Biochemist: The target is a transposase/invertase (TIGR01784 family) from an unclassified Veillonella, possibly just one domain of it.

Target sequence: MNDVSELLQNFLDYVDGRPPVDGLLQQMDEIVHVVKQSKEWRGEYMKLEMDRKKYWREGKEEGTLEAIIGMLREKLSVEMIARITNMSVEQVIRIGKEHALL

Starting minibinder: SSPPLKAAIGEIFVAWVNGEATPEKVADKLQKYLDDNDVKDLIAKRRIRNIVDDLREKAKEDPGILSNQEMISVLAKLVAIRN

Structure prediction before any mutation:
């Protein structure tokens, strides 16, 4: 039977991405996979990916999305961001709300 | 890949093993992580905030030690956020 320090080390190794080594960690790992596949979690990820694909279709690079996010974090106005990035104010607002910056 | 988040997850695990993991204590540890760190992954930040909110609501209903199933669920969500 593992002592507490070994339990903690096995858990932390699992958190670092190593395979689960005991029944508790195997049970936890099953739940992790269920959580990652949930509609709510996938929906948030898919929305971010759809924004990136939209910019590629419009001839914009992935760097433009990252620049908008960075400027929002620096508290630049949505009007200024729109002018800098050649985007509509509505698009900047939508990106800001979808990334919890507005 | 965030050392501060891994440390917070480890502290929560230790509290659980020691029979000290109330919803309020777990929420406090996660809120301290959010307060002490500039979390740039905003999806991760929102997910952690949602966990804190759920734990605060649990504390209002039942402030005692979280069940093993509840702890496994909380820790699994945090692992999913980090990885």
């Amino acid at each position: 039977m593992n002592d507490v320090s070994e339990l903690l080390q096995n858990f932390l190794d699992y958190v670092d991405g190593r395979p689960p080594v005991d029944g508790l960690l195997q049970q936890m790992d099953e739940i992790v996979h269920v959580v990652k596949q949930s509609k709510e979690w996938r929906g948030e990820y898919m929305k971010l990916e759809m924004d990136r694909k939209k910019y590629w279709r419009e001839g914009k690079e992935e760097g433009t999305l990252e620049a908008i996010i960075g400027m929002l974090r620096e508290k630049l106005s949505v009007e200024m961001i729109a002018r800098i990035t050649n985007m509509s104010v509505e698009q900047v607002i939508r990106i800001g709300k979808e990334h919890a910056l507005l | 890949s965030s050392p501060p988040l891994k440390a917070a997850i480890g502290e929560i695990f230790v509290a659980w093993v020691n029979g000290e993991a109330t919803p309020e204590k777990v929420a406090d540890k996660l809120q301290k992580y959010l307060d002490d760190n500039d979390v740039k992954d905003l999806i991760a930040k929102r997910r952690i905030r949602n966990i804190v909110d759920d734990l605060r609501e649990k504390a209002k209903e039942d402030p005692g030690i979280l069940s093993n199933q509840e702890m496994i669920s909380v820790l699994a969500k945090l692992v999913a956020i980090r990885n």

Structural biologist: All structures and outcomes here are computed predictions, untested by experiment.

Biochemist: In the binder, I9 (helix 1) touches target F11, R46 (helix 3) forms a salt bridge with target E44, and A76 (helix 4) rests against target I31 and V32. Would you expect I9T/R46H/A76G to help it engage?

Structural biologist: No, it should hinder engagement. T9 still reaches F11, but H46 trades the salt bridge for contact with target L48, and G76 only grazes the surface. Lost charge pairing or a less stable helix could be responsible, though no single swap can be blamed. The starting design remains the parent.

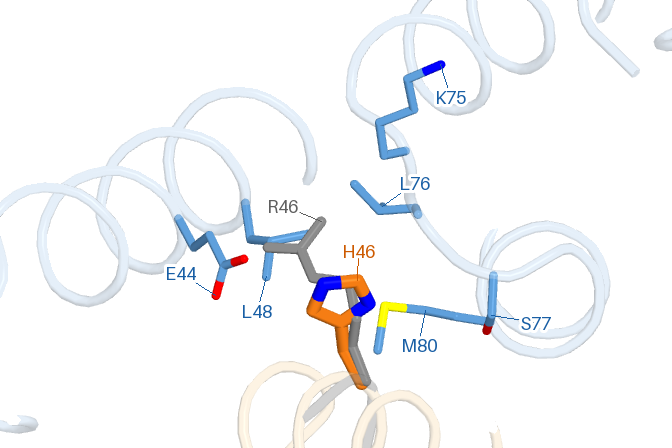
R46H near target E44 and L48, with the old binder laid onto the new pose; the old side chain is gray, the new one orange and target residues blue. The close-ups each come from a single predicted structure, whose polar contacts are dashed; the text goes by what most predictions agree on, which may be fewer bonds.

Biochemist: Binder I81 touches target W41, while R82 hydrogen-bonds to target V15's backbone and pairs with target D16. Would A76F/I81M/R82E, all in helix 4, be a step backward?

Structural biologist: Yes, predicted binding worsens sharply, and no reliable complex emerges. Phenylalanine may crowd I31 and V32, and glutamate could repel D16, but this design cannot separate the effects.

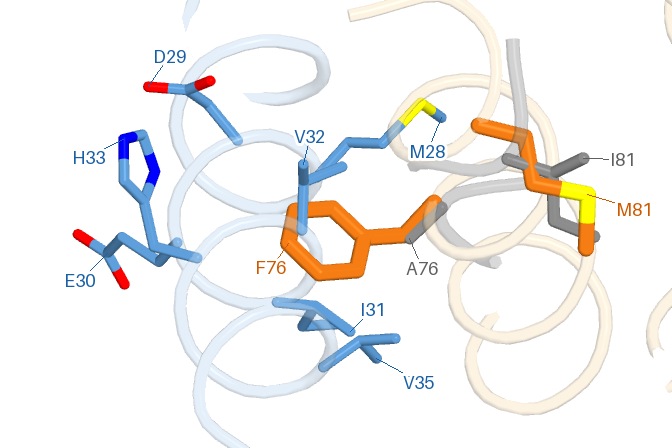
A76F and I81M laid onto the parent's pose, with target M28, I31, V32 and V35.

Biochemist: Binder S73, also in helix 4, has no steady target contact. Is S73L favourable or unfavourable for binding?

Structural biologist: Favourable, in the prediction. L73 brushes target I31 and V35, and binder K77 gains contact with target W41. With such light contact, leucine's preference for helices may matter as much as its nonpolar surface. This becomes the parent.

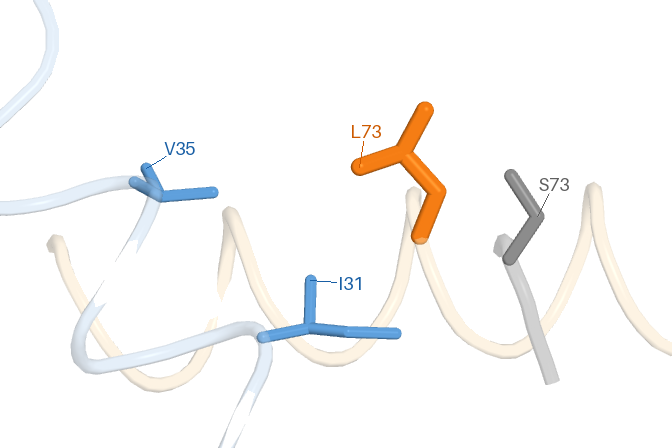
S73L beside target I31 and V35.

Biochemist: Binder F13, in helix 1, lies against target L7, L8 and F11, loop residue D38 has no steady partner, and A76 meets I31 and V32. Is binding lower or higher after F13Y/D38Y/A76S?

Structural biologist: Neither; it is computed to be essentially the same. Y13 keeps L8 and F11 but loses L7, and Y38 stays off the target. S76 touches I31 and hydrogen-bonds to target M28's backbone. Keeping a ring at 13 and a small residue at 76 may preserve the fit. The parent stays.

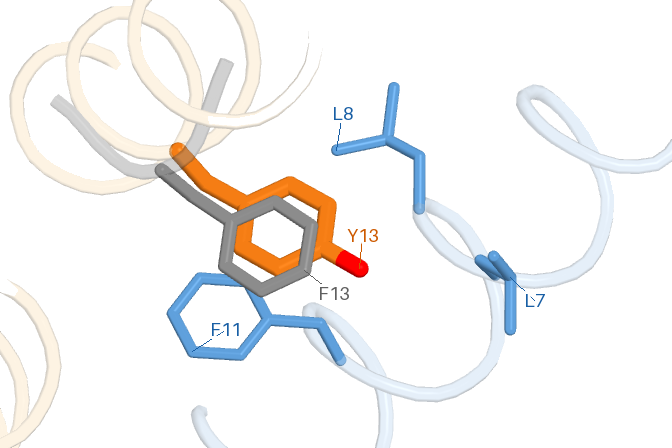
F13Y with target L7, L8 and F11.

Biochemist: Binder V79, in helix 4, nestles against target Y14 and V32. Would V79L make the binder better?

Structural biologist: Probably not; it looks far worse, with no dependable binding position predicted. Both side chains are hydrophobic, so I suspect shape: leucine reaches farther, and this space may have no room for it.

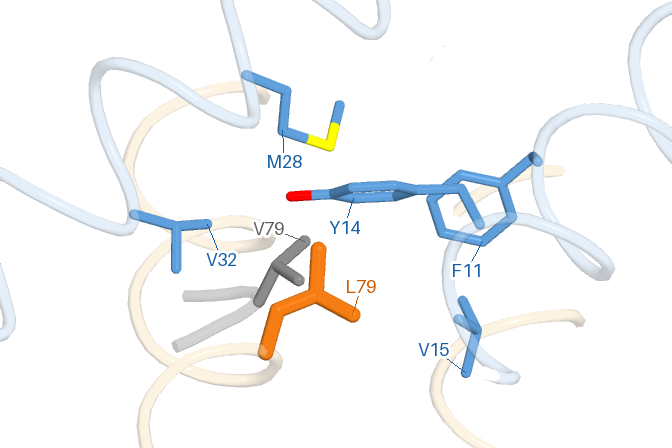
V79L among target F11, Y14, V15, M28 and V32.

Biochemist: Back at binder I9, which touches target F11, does I9Y hurt or help binding?

Structural biologist: Neither, by the prediction. Y9 keeps F11 and also reaches target V15. There seems to be room for a ring, but the extra contact brings no clear gain, so isoleucine stays.

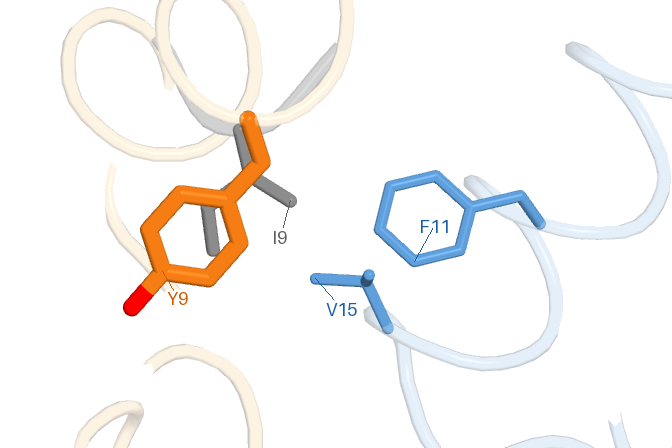
I9Y next to target F11 and V15.

Biochemist: Binder V14 in helix 1 touches target L8, A80 in helix 4 meets target K36 and W41, and terminal N83 hydrogen-bonds to target V15's backbone. Would you expect V14A/A80P/N83T to help engagement?

Structural biologist: No, it should hinder it severely; the prediction finds no convincing arrangement. Proline lacks the backbone NH a helix needs, making A80P a natural suspect, but the other swaps could also cost contacts.

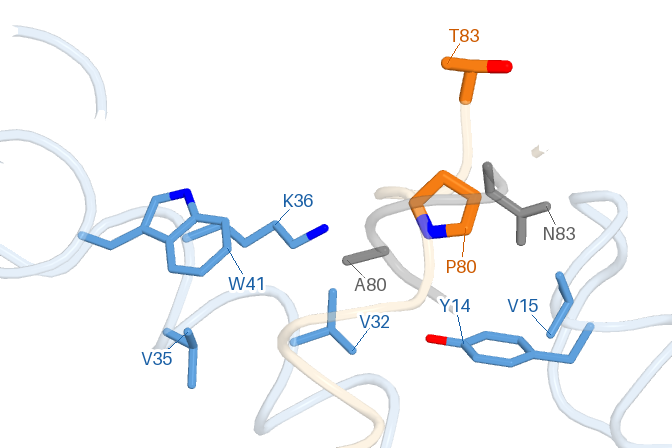
A80P and N83T near target Y14, V15, K36 and W41.

Biochemist: Binder I43, in helix 3, lightly touches target Y45 and L48. Would I43E be a step backward?

Structural biologist: Yes, modelled binding worsens. E43 actually makes fuller contact with both residues, but a carboxylate against this largely nonpolar patch probably gives up water without adequate compensation.

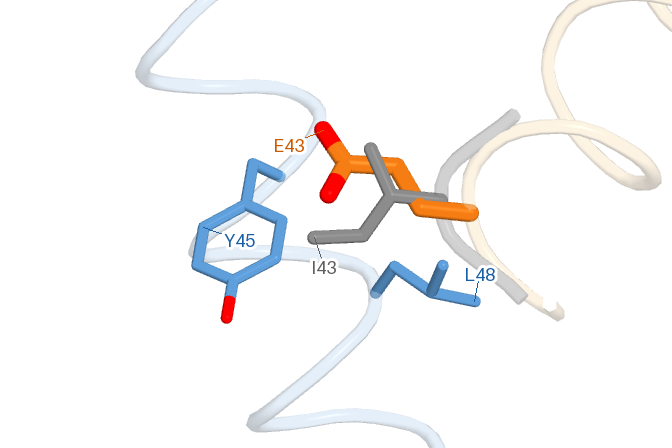
I43E against target Y45 and L48.

Biochemist: Binder K6, early in helix 1, lies against target L12 and forms a salt bridge with target D16. Is K6P favourable or unfavourable?

Structural biologist: Unfavourable, as predicted. P6 touches only target V15, and binder R82 loses its hydrogen bond to that residue's backbone. Lysine probably suits this spot because its stem covers L12 while its charge meets D16, and proline does neither.

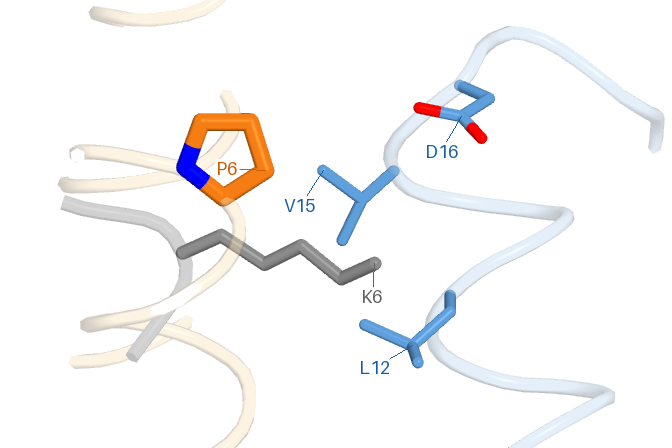
K6P with target L12, V15 and D16.

Biochemist: The parent's L73 skims target I31 and V35. Is binding lower or higher after L73Q?

Structural biologist: Neither; the prediction is essentially unchanged. Q73 rests on I31, and binder K77 loses target W41, so neither that contact nor a hydrophobe at 73 looks essential. Glutamine, like leucine, is longer and more helix-friendly than serine, which may be what counts. Leucine stays.

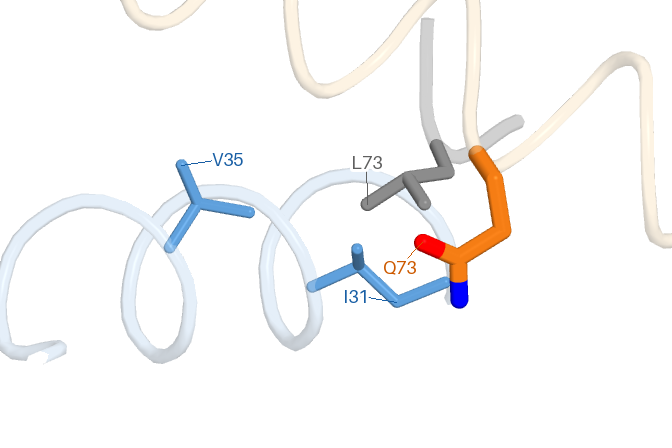
L73Q beside target I31 and V35.

Biochemist: Binder I9 still has target F11 as its partner. Would I9M make the binder better?

Structural biologist: Probably, yes; predicted binding improves. M9 touches both F11 and target V15, and binder I72 picks up target Q27. Tyrosine also reached V15 without benefit, so contacts alone don't explain this; flexible methionine may simply fit more comfortably. This is the new parent.

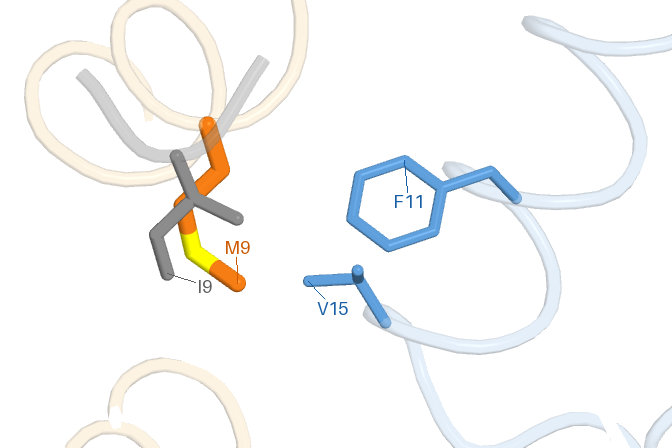
I9M next to target F11 and V15.

Biochemist: Binder L75, in helix 4, sits against target F11 and M28. Does L75Y hurt or help binding?

Structural biologist: It is predicted to hurt badly, leaving no trustworthy model of the complex. A rigid ring with a polar hydroxyl is probably too much for this hydrophobic space.

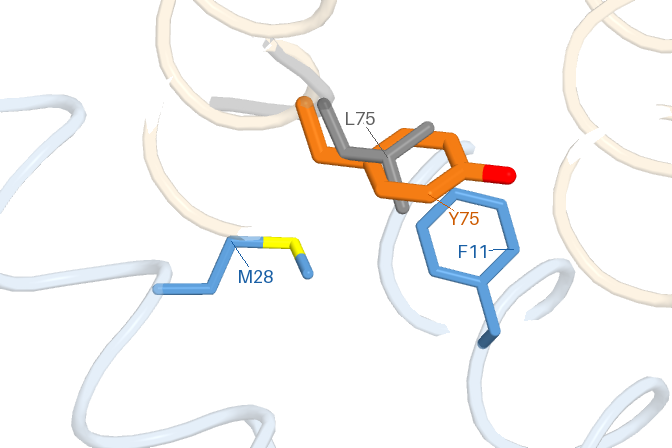
L75Y laid onto the parent's pose, with target F11 and M28.

Biochemist: Binder M9 touches target F11 and V15, L73 skims I31 and V35, and R82 engages V15 and D16. Would you expect M9S/L73K/R82H to help engagement?

Structural biologist: No, predicted engagement seems unaffected. S9 keeps F11, K73 grazes I31, and H82 still touches V15 but loses the hydrogen bond and salt bridge. Those bonds look dispensable in this combination, although the swaps could offset one another. The parent is retained.

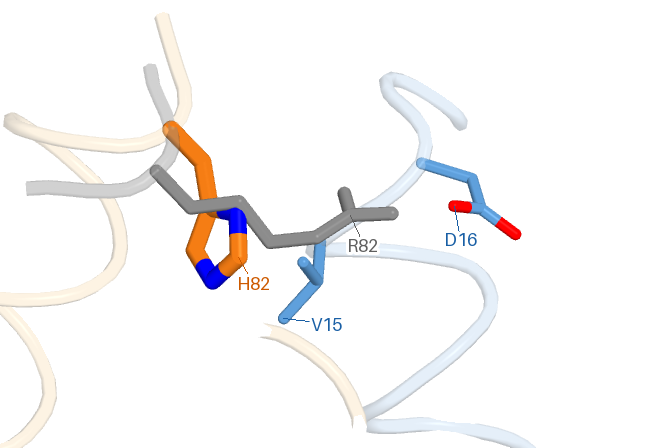
R82H near target V15 and D16.

Biochemist: Binder A76 remains against target I31 and V32. Would A76F alone be a step backward?

Structural biologist: Yes, predicted binding falls steeply, with no credible docking. This swap is damaging by itself and could account for the earlier triple's result. Since serine was tolerated alongside other swaps, the likely problem is bulk where the helices approach closely.

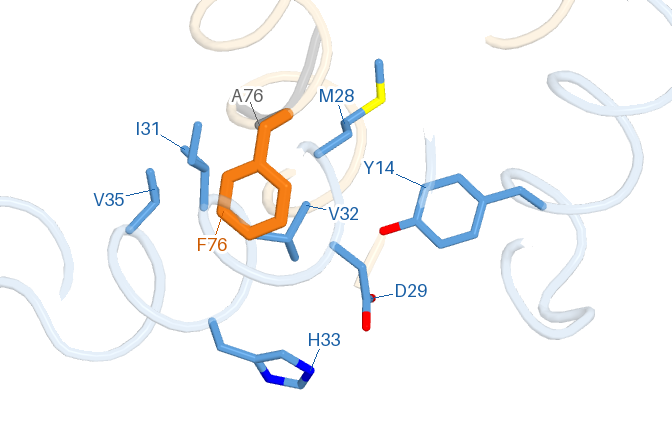
A76F laid onto the parent's pose, with target M28, I31, V32 and V35.

Biochemist: In binder helix 1, W16 touches target L24, while P3 has no steady target contact, and neither does loop residue K40. Is P3E/W16F/K40W favourable or unfavourable?

Structural biologist: The prediction is favourable. F16 keeps L24, and E3 and W40 stay off the target. Binder F13 gains L24 and K6 gains V15, while L75 loses F11. The smaller ring may let helix 1 settle differently, but no swap can be credited alone. All three enter the parent.

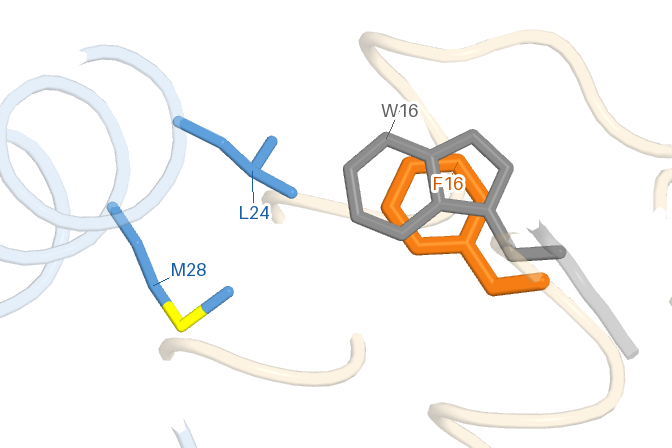
W16F with target L24 and M28.

Biochemist: Binder G10, in helix 1, grazes target L8, F11 and L12. In helix 3, I43 now rests on target Y45 and L48, and N50 brushes target E44. Is binding lower or higher after G10A/I43V/N50D?

Structural biologist: Neither; it is modelled as essentially the same. A10 settles against L12, V43 keeps only Y45, and D50 brings a negative charge near E44. Small gains and losses may cancel, and the parent stands.

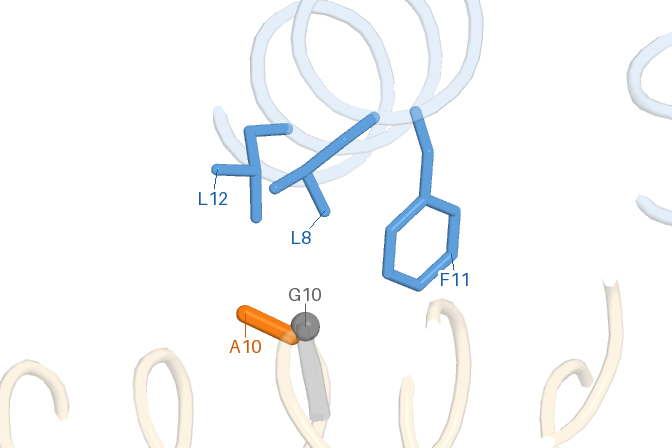
G10A among target L8, F11 and L12.

Biochemist: Which design is best overall, and what does this target want?

Structural biologist: The best carries P3E/I9M/W16F/K40W/S73L. It has a confidently modelled interface and is predicted to bind far better than the start.

Final sequence: SSEPLKAAMGEIFVAFVNGEATPEKVADKLQKYLDDNDVWDLIAKRRIRNIVDDLREKAKEDPGILSNQEMILVLAKLVAIRN

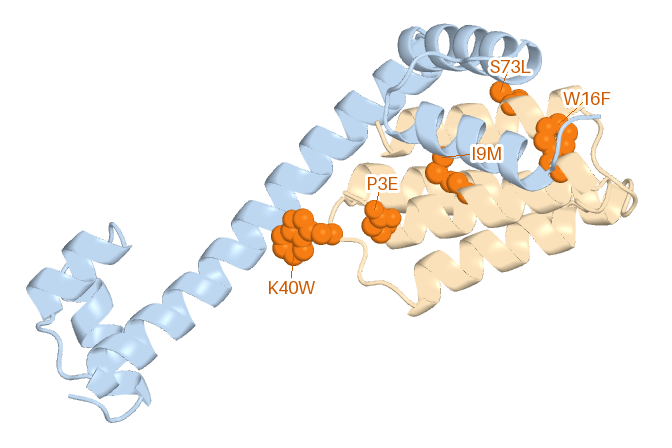
The whole final complex, with the target pale blue, the binder pale orange and side chains that differ from the start as orange spheres.

Structural biologist: The predictions favor a mostly hydrophobic face on binder helices 1 and 4. In helix 1, that means methionine at 9 against target F11 and V15, and aromatics at 13 and 16 over target L7, L8, F11 and L24. Lysine at 6 suits target L12 and D16.

Helix 4 appears to need a close fit: leucine at 75 against target M28, a small residue at 76 against I31 and V32, and valine at 79 against Y14 and V32. Position 73 is more forgiving, with leucine or glutamine serving similarly. In helix 3, a nonpolar residue at 43 suits target Y45 and L48.

Above all, the predictions argue against extra bulk at binder positions 75, 76 and 79. They also disfavor glutamate at 43 and proline at 6, and possibly proline at 80.